Engineer: The target is a ricin B lectin domain-containing protein from Panaeolus cyanescens.

Target sequence: MSGPAPGNYRLQNYQSQWTLTTKTSQGGVSQPGDVVKTEKGADRAFPEESKFIVSVGVGGQYSFRNLNTKMYIGSGTDKDGNPAAVWTTSAQFWDVDPIGPGYWAISMPGAANSFWYDSSVGGNPWSEVLLQANKNLVQYYWYFVAA

Starting minibinder: MLSAREQLEAIYARAQRLHRRARGDGDRYERLRKLLRNVRGALESGEADVIEGAVNQAKFNEDLKA

Folding the sequences together gives this model.
Amino acid sequence: MSGPAPGNYRLQNYQSQWTLTTKTSQGGVSQPGDVVKTEKGADRAFPEESKFIVSVGVGGQYSFRNLNTKMYIGSGTDKDGNPAAVWTTSAQFWDVDPIGPGYWAISMPGAANSFWYDSSVGGNPWSEVLLQANKNLVQYYWYFVAA
Amino acid sequence: MLSAREQLEAIYARAQRLHRRARGDGDRYERLRKLLRNVRGALESGEADVIEGAVNQAKFNEDLKA
Repeated sequence: MSGPAPGNYRLQNYQSQWTLTTKTSQGGVSQPGDVVKTEKGADRAFPEESKFIVSVGVGGQYSFRNLNTKMYIGSGTDKDGNPAAVWTTSAQFWDVDPIGPGYWAISMPGAANSFWYDSSVGGNPWSEVLLQANKNLVQYYWYFVAA
Repeated sequence: MLSAREQLEAIYARAQRLHRRARGDGDRYERLRKLLRNVRGALESGEADVIEGAVNQAKFNEDLKA
């Protein structure tokens, strides 16, 4: 019972301040299997594509479903084979653990090395959400902003 | 060919074995407890898409490779 109340949220990375979204300035609405992305200002530019239904389900763990596309966030790989958060058609459930006021870490149940991590690097206004190991860095933390 | 439910039952059995062996590693023990909660919950739900999702997610779980 350590996670946020179920509800509708936009998810914003603590470090980058970028927002999870199914659509970025890179183009197109995401499809199943595509890597989940953040984008600077997506909460304003793509407001409907940035809303998530956050639900508590199996094991007291959380699913994340985009309100617009109805896809869920699950585990997969990016084009280079790196572990990544990807869009899925079936629900997958995640541990959501408190870090500080209003922000949380999100990880695969039973895995030490699979935390949601905003990979944001210079140059692009969007970035991939990867699954990465055991770093207590602000890139692993997410604000759940009521939407 | 195993059904998604049969695959998840095998994953559950494997996770139980690893959990028992992890008693001396408190962090791993707790992580495996969370995994067992997830897998048991999916099996108890009886929902095919939830079971399939749990199987698919487990494919990426490095701690199951112990």

Analyst: Every structure and outcome here is a computed prediction, untested by experiment.

Engineer: In the binder's second helix, Arg31 rests on target Gly110 and Ala112, and Ala42 grazes target Val58. Would changing Arg31 to His and Ala42 to Glu weaken predicted binding?

Analyst: Yes, greatly. No reliable pose emerges, and either change could be responsible. The starting design stays.

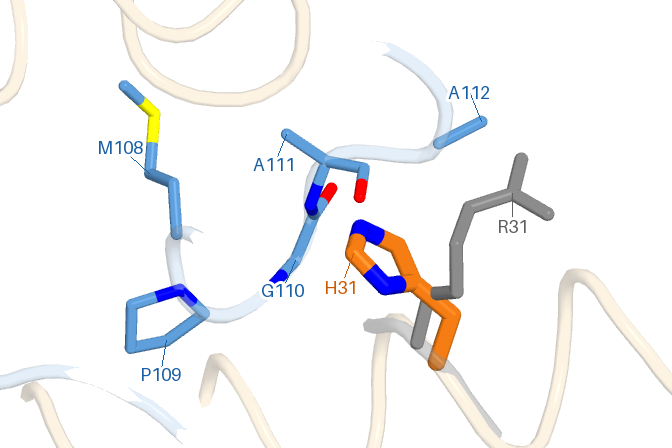
Arg31 to His near target Gly110 and Ala112, overlaid on the earlier pose, with the old side chain gray, the new orange and target residues blue. Here and below, any dashes link polar atoms that lie close in one sampled model; the text follows the consensus of the predictions, so the two can differ.

Engineer: Binder Asp49, in the third helix, brushes target Ser90 and Ala91, while loop residue Glu62 has no steady partner. What do Asp49 to Asn and Glu62 to Asp do to predicted affinity?

Analyst: They raise it, and both carry forward. Asn49 settles against target Ser90, perhaps more easily without a charge, while Asp62 remains unpartnered. Binder Val50 and Glu52 gain contacts with target Phe93 and Ser90 respectively, though Asp63 loses a hydrogen bond.

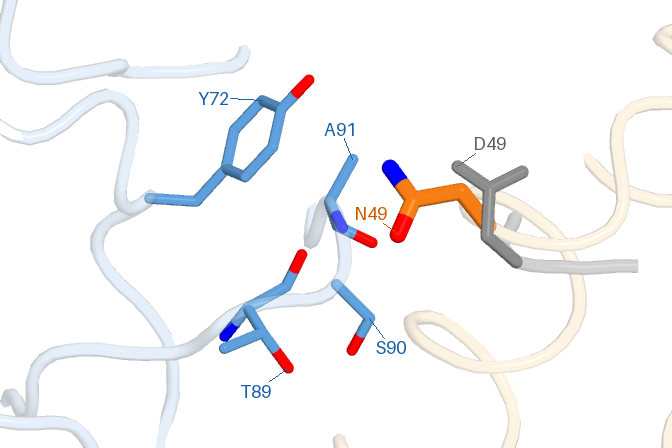
Asp49 to Asn beside target Ser90 and Ala91.

Engineer: Arg31 lies along the target's Gly110–Ala112 loop, and in the same helix Lys34 makes a backbone hydrogen bond with target Gln61 and Glu44 skims target Val58. Do Arg31 to Gly, Lys34 to Tyr and Glu44 to Phe destabilize the modelled complex?

Analyst: Yes, severely, leaving no dependable pose. Losing two positive charges near an acidic target patch may contribute.

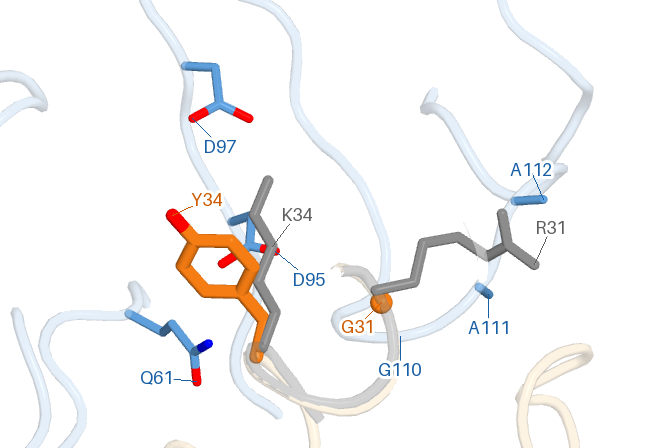
Lys34 to Tyr and Arg31 to Gly, overlaid on the earlier pose, near target Gln61, Asp97 and Gly110.

Engineer: Third-helix Gln57 touches target Gln92 and Met108 and hydrogen-bonds to the Phe93 backbone. Gly53 and loop residue Asp63 lightly meet target Ser90–Gln92 and Gly110–Ala112 respectively. Is predicted binding up, down or flat with Gly53 to Leu, Gln57 to Val and Asp63 to Tyr?

Analyst: Far down, with no convincing placement. Valine cannot make glutamine's side-chain hydrogen bonds, and leucine may crowd the gap glycine leaves.

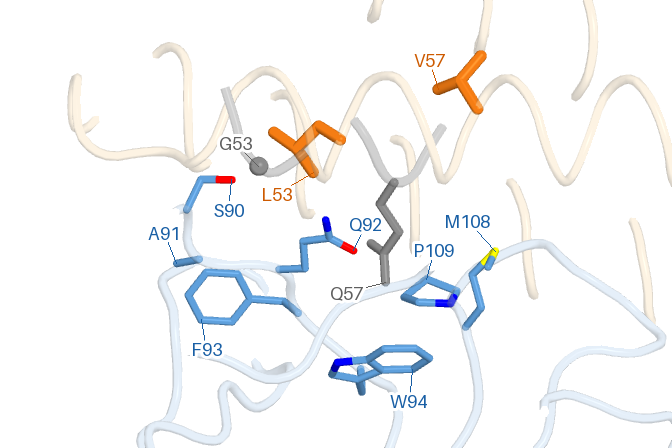
Gln57 to Val and Gly53 to Leu, overlaid on the earlier pose, near target Ser90–Phe93 and Met108.

Engineer: Second-helix Asn38 hydrogen-bonds to target Gln61 and touches Pro109; Asn49 meets target Ser90. Would a variant with Asn38 to Phe and Asn49 to Glu be predicted to bind less well than the best design so far?

Analyst: Yes, much less well, and its pose is uncertain. Phenylalanine removes a polar group and glutamate restores a negative charge; either might matter.

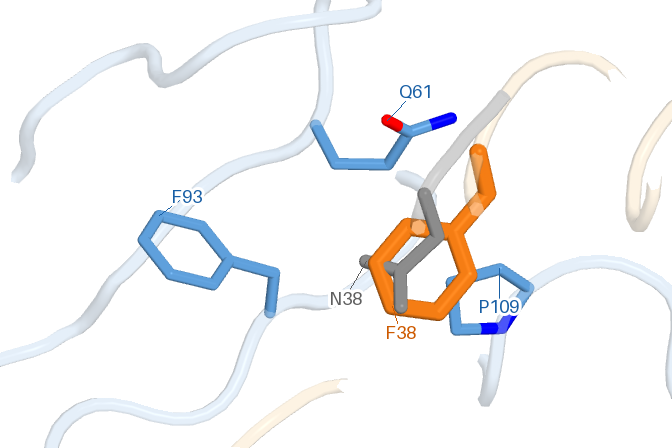
Asn38 to Phe near target Gln61, Phe93 and Pro109.

Engineer: With Asn49 on target Ser90 and third-helix Phe60 on target Ser75 and Gly76, what do Asn49 to Arg and Phe60 to Leu do to computed affinity?

Analyst: They reduce it sharply. Leu60 keeps both partners, but Arg49 comes close to the target's Arg65, suggesting charge repulsion.

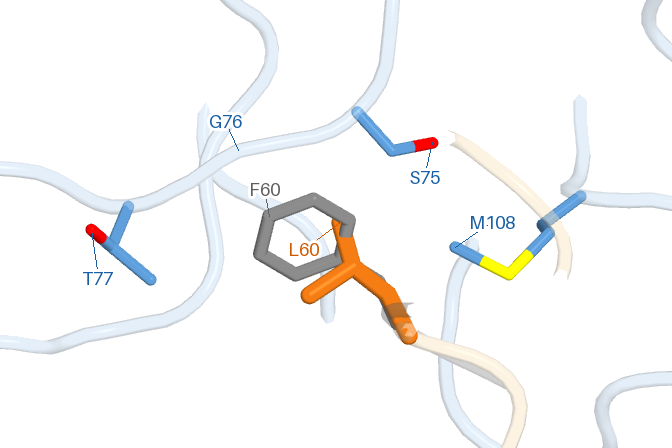
Phe60 to Leu beside target Ser75 and Gly76.

Engineer: First-helix Tyr12 has no steady target contact, Arg31 covers target Gly110–Ala112, and Glu52 touches target Ser90. Do Tyr12 to Leu, Arg31 to Leu and Glu52 to Arg make the predicted association less stable?

Analyst: No, more stable, and all three are kept. Leu31 and Arg52 retain those partners, Leu12 has none, and binder Asp63 regains its hydrogen bond to the target's Ala112 backbone. Leucine plausibly suits that small, nonpolar loop, though credit cannot be assigned.

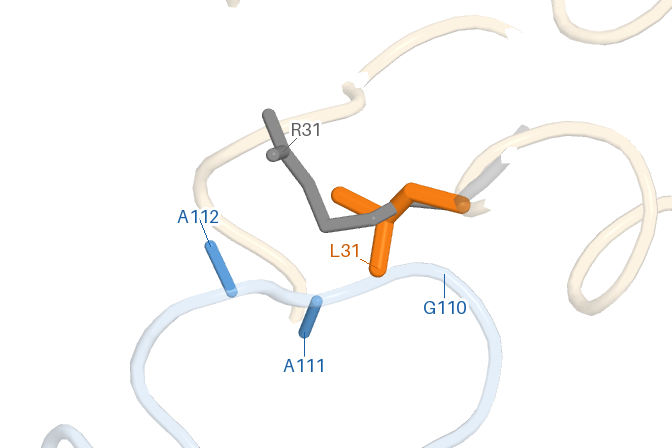
Arg31 to Leu against target Gly110, Ala111 and Ala112.

Engineer: Asn38 bonds to target Gln61 and touches Pro109, and Phe60 covers target Ser75 and Gly76. Up, down or flat for predicted binding with Asn38 to Tyr and Phe60 to Asn?

Analyst: About flat, so neither is adopted. Tyr38 trades the Gln61 bond for one to the target's Phe93 backbone, packing against Phe93 and Pro109. Asn60 hydrogen-bonds to target Ser75. New polar contacts may offset those lost.

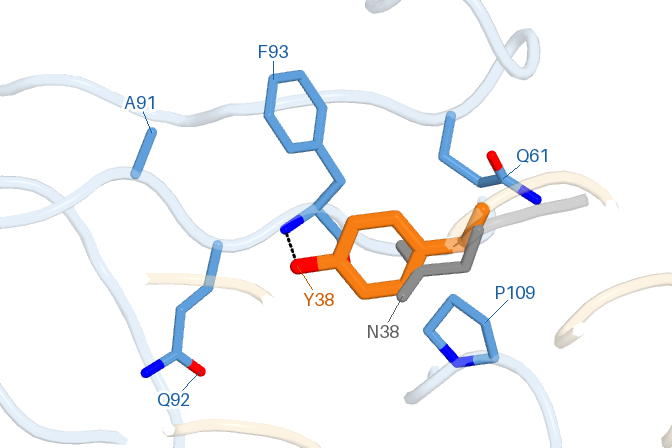
Asn38 to Tyr near target Gln61, Phe93 and Pro109.

Engineer: Arg52 meets target Ser90, Phe60 meets target Ser75 and Gly76, and Asp63 bonds to the target's Ala112 backbone. Would Arg52 to Trp, Phe60 to Leu and Asp63 to Glu weaken modelled binding?

Analyst: Yes. Leu60 holds its contacts, but Trp52 only grazes Ser90 and Glu63 loses the hydrogen bond. Looser contact overall may explain it.

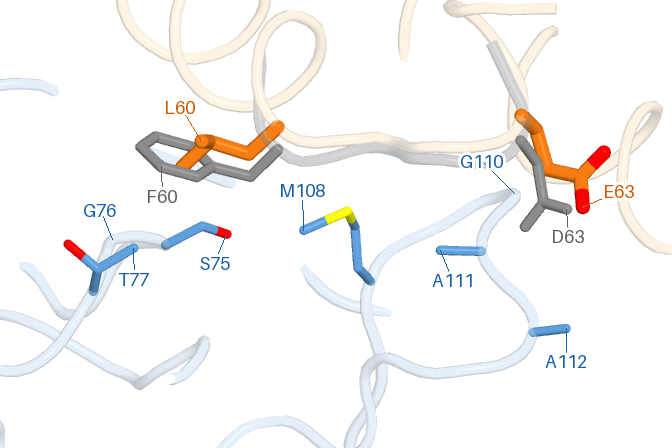
Phe60 to Leu and Asp63 to Glu near target Ser75, Gly76 and Gly110–Ala112.

Engineer: Glu44 now rests on target Val58, and Gly53 skims target Ser90–Gln92. What do Glu44 to Lys and Gly53 to Trp do to expected affinity?

Analyst: They cut it heavily, and no credible pose remains. Both variants enlarging Gly53 fare badly, suggesting limited room, though each includes other changes.

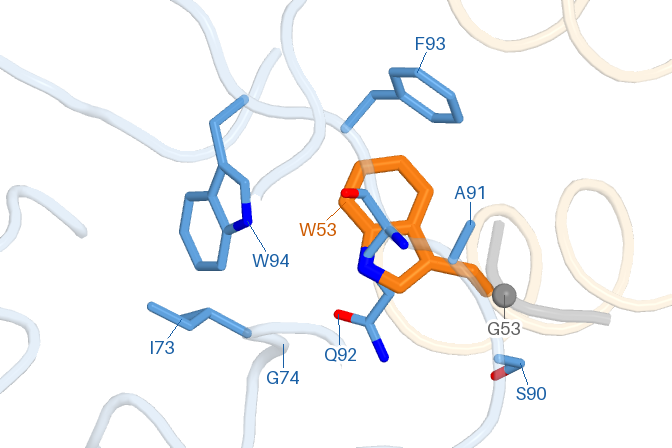
Gly53 to Trp, overlaid on the earlier pose, near target Ser90–Trp94.

Engineer: Second-helix Leu35 brushes target Pro109 and Gly110, while Gln57 engages target Gln92, Phe93 and Met108. Do Leu35 to Trp and Gln57 to Tyr destabilize the predicted complex?

Analyst: Yes, greatly. The binder cannot be placed reliably, perhaps because two large rings overfill the interface.

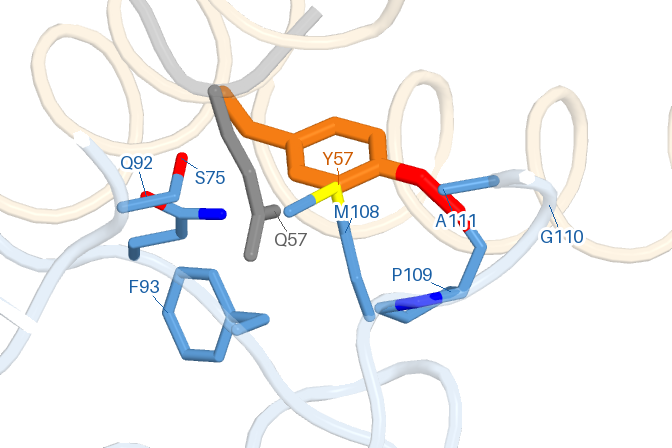
Gln57 to Tyr near target Gln92, Phe93 and Met108.

Engineer: From those same contacts, is predicted binding up, down or flat with Leu35 to Met and Gln57 to Leu?

Analyst: Far down. Met35 makes the same light contacts. Leu57 packs against target Gln92, Trp94 and Met108 but loses the Phe93 backbone bond. Although binder Asn38 picks one up, nonpolar packing seems a poor substitute for Gln57's amide.

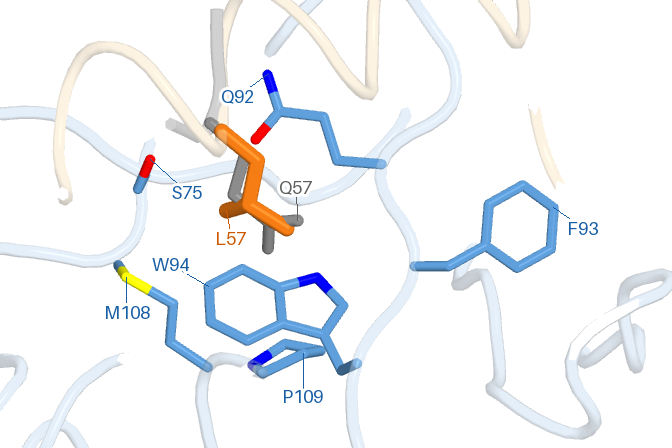
Gln57 to Leu among target Gln92, Phe93, Trp94 and Met108.

Engineer: Lys34 has its backbone bond with target Gln61 and a salt bridge to Asp97; Asp63 bonds to target Ala112. Would Lys34 to Arg and Asp63 to Ala weaken predicted binding?

Analyst: No, they strengthen it, and both join the best design so far. Arg34 keeps those partners, adds a salt bridge to target Asp95 and packs against Pro109. Its broad charged group probably helps it span both aspartates. Ala63 gives up its bond, while binder Asp62 gains one to target Asn113.

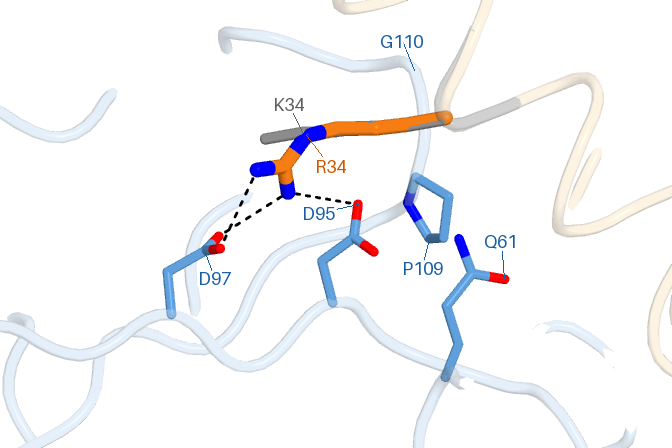
Lys34 to Arg beside target Gln61, Asp95, Asp97 and Pro109.

Engineer: Leu31 touches target Gly110 and Ala112, and Arg34 bridges those aspartates. Loop residue Asn61 touches target Met108 and bonds to the Pro109 backbone. What do Leu31 to Met, Arg34 to Tyr and Asn61 to Asp do to computed affinity?

Analyst: They lower it steeply, with no trustworthy pose. Tyrosine cannot form salt bridges, and aspartate cannot donate asparagine's hydrogen bond, so both are suspects.

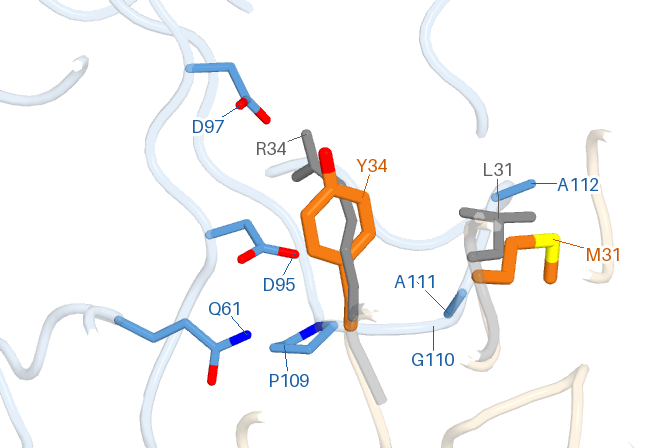
Arg34 to Tyr and Leu31 to Met, overlaid on the earlier pose, near target Asp95, Asp97 and Gly110.

Engineer: Third-helix Asn56 skims target Ser90 and Gln92, and Asp62 bonds to target Asn113. Do Asn56 to Pro and Asp62 to Asn make the modelled association less stable?

Analyst: Yes, much less. Pro56 only brushes Gln92, Asn62 loses the Asn113 bond, and Arg34 loses contact with target Pro109. Proline may also distort the helix.

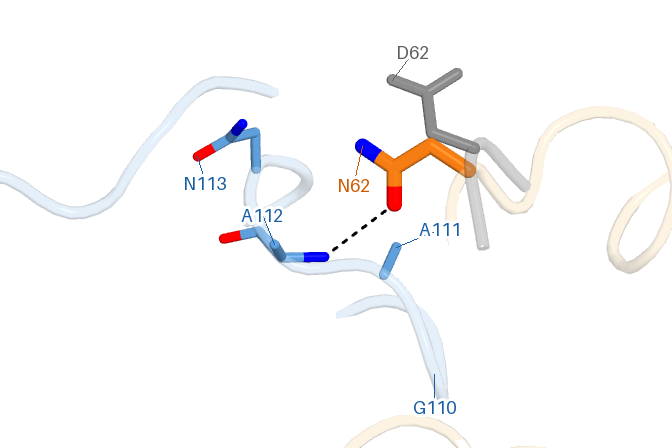
Asp62 to Asn near target Ala112 and Asn113.

Engineer: Gln57 and Asn61 both touch target Met108 and bond to the target's backbone, at Phe93 and Pro109 respectively. Up, down or flat for predicted binding with Gln57 to Glu and Asn61 to Lys?

Analyst: Far down, without a reliable pose. Replacing neutral amides with charges probably disrupts those bonds.

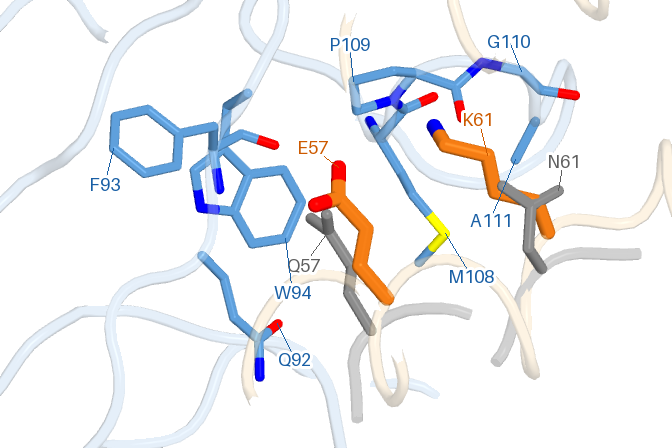
Gln57 to Glu and Asn61 to Lys, overlaid on the earlier pose, near target Phe93, Met108 and Pro109.

Engineer: Second-helix Arg37 bonds to the target's Gly59 backbone and forms a salt bridge with Asp95; Asn49 touches target Ser90. Would Arg37 to Asn and Asn49 to Ile weaken predicted binding?

Analyst: Yes, greatly, leaving the pose unresolved. Asparagine lacks arginine's reach and charge, though isoleucine may also suit the polar serine poorly.

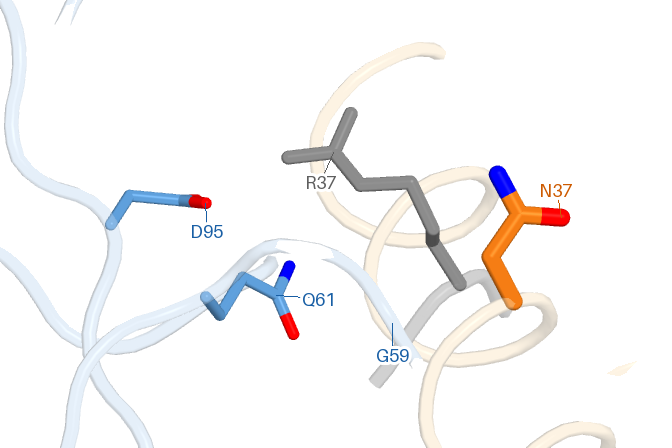
Arg37 to Asn, overlaid on the earlier pose, near target Gly59, Gln61 and Asp95.

Engineer: Which design comes out best overall?

Analyst: The one carrying Tyr12 to Leu, Arg31 to Leu, Lys34 to Arg, Asp49 to Asn, Glu52 to Arg, Glu62 to Asp and Asp63 to Ala. It is predicted to bind far better than the start, with a confidently modelled interface.

Final sequence: MLSAREQLEAILARAQRLHRRARGDGDRYELLRRLLRNVRGALESGEANVIRGAVNQAKFNDALKA

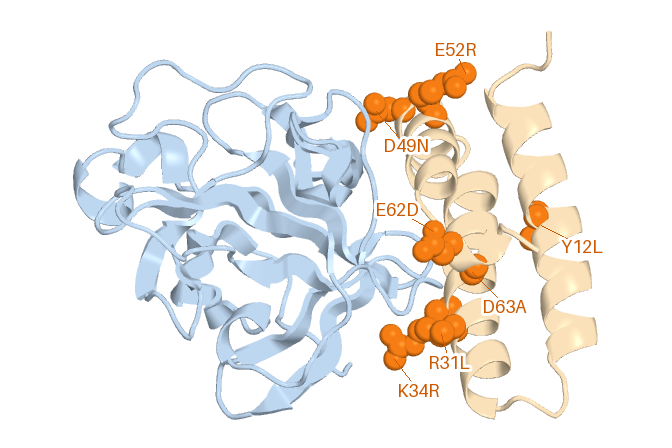
The final complex, with the target pale blue, the binder pale orange and changed side chains as orange spheres.

Engineer: What does this target want from a binder?

Analyst: The predictions favor arginines at binder positions 34 and 37 facing the target's Asp95–Asp97 patch, and neutral amides at 57 and 61 bonding to its Phe93 and Pro109 backbone. They favor Leu31 against the target's Gly110–Ala112 loop, Val50 on Phe93, Asn49 and Arg52 by Ser90, and Asp62 reaching Asn113. Positions 38 and 60 have some latitude, since Tyr with Asn does about as well as Asn with Phe.

They disfavor replacing Gln57, adding bulk at 53, charging 49, removing the positive charge at 34 or 37, and putting proline in the third helix. Every variant combines changes, so these single-position preferences remain inferences.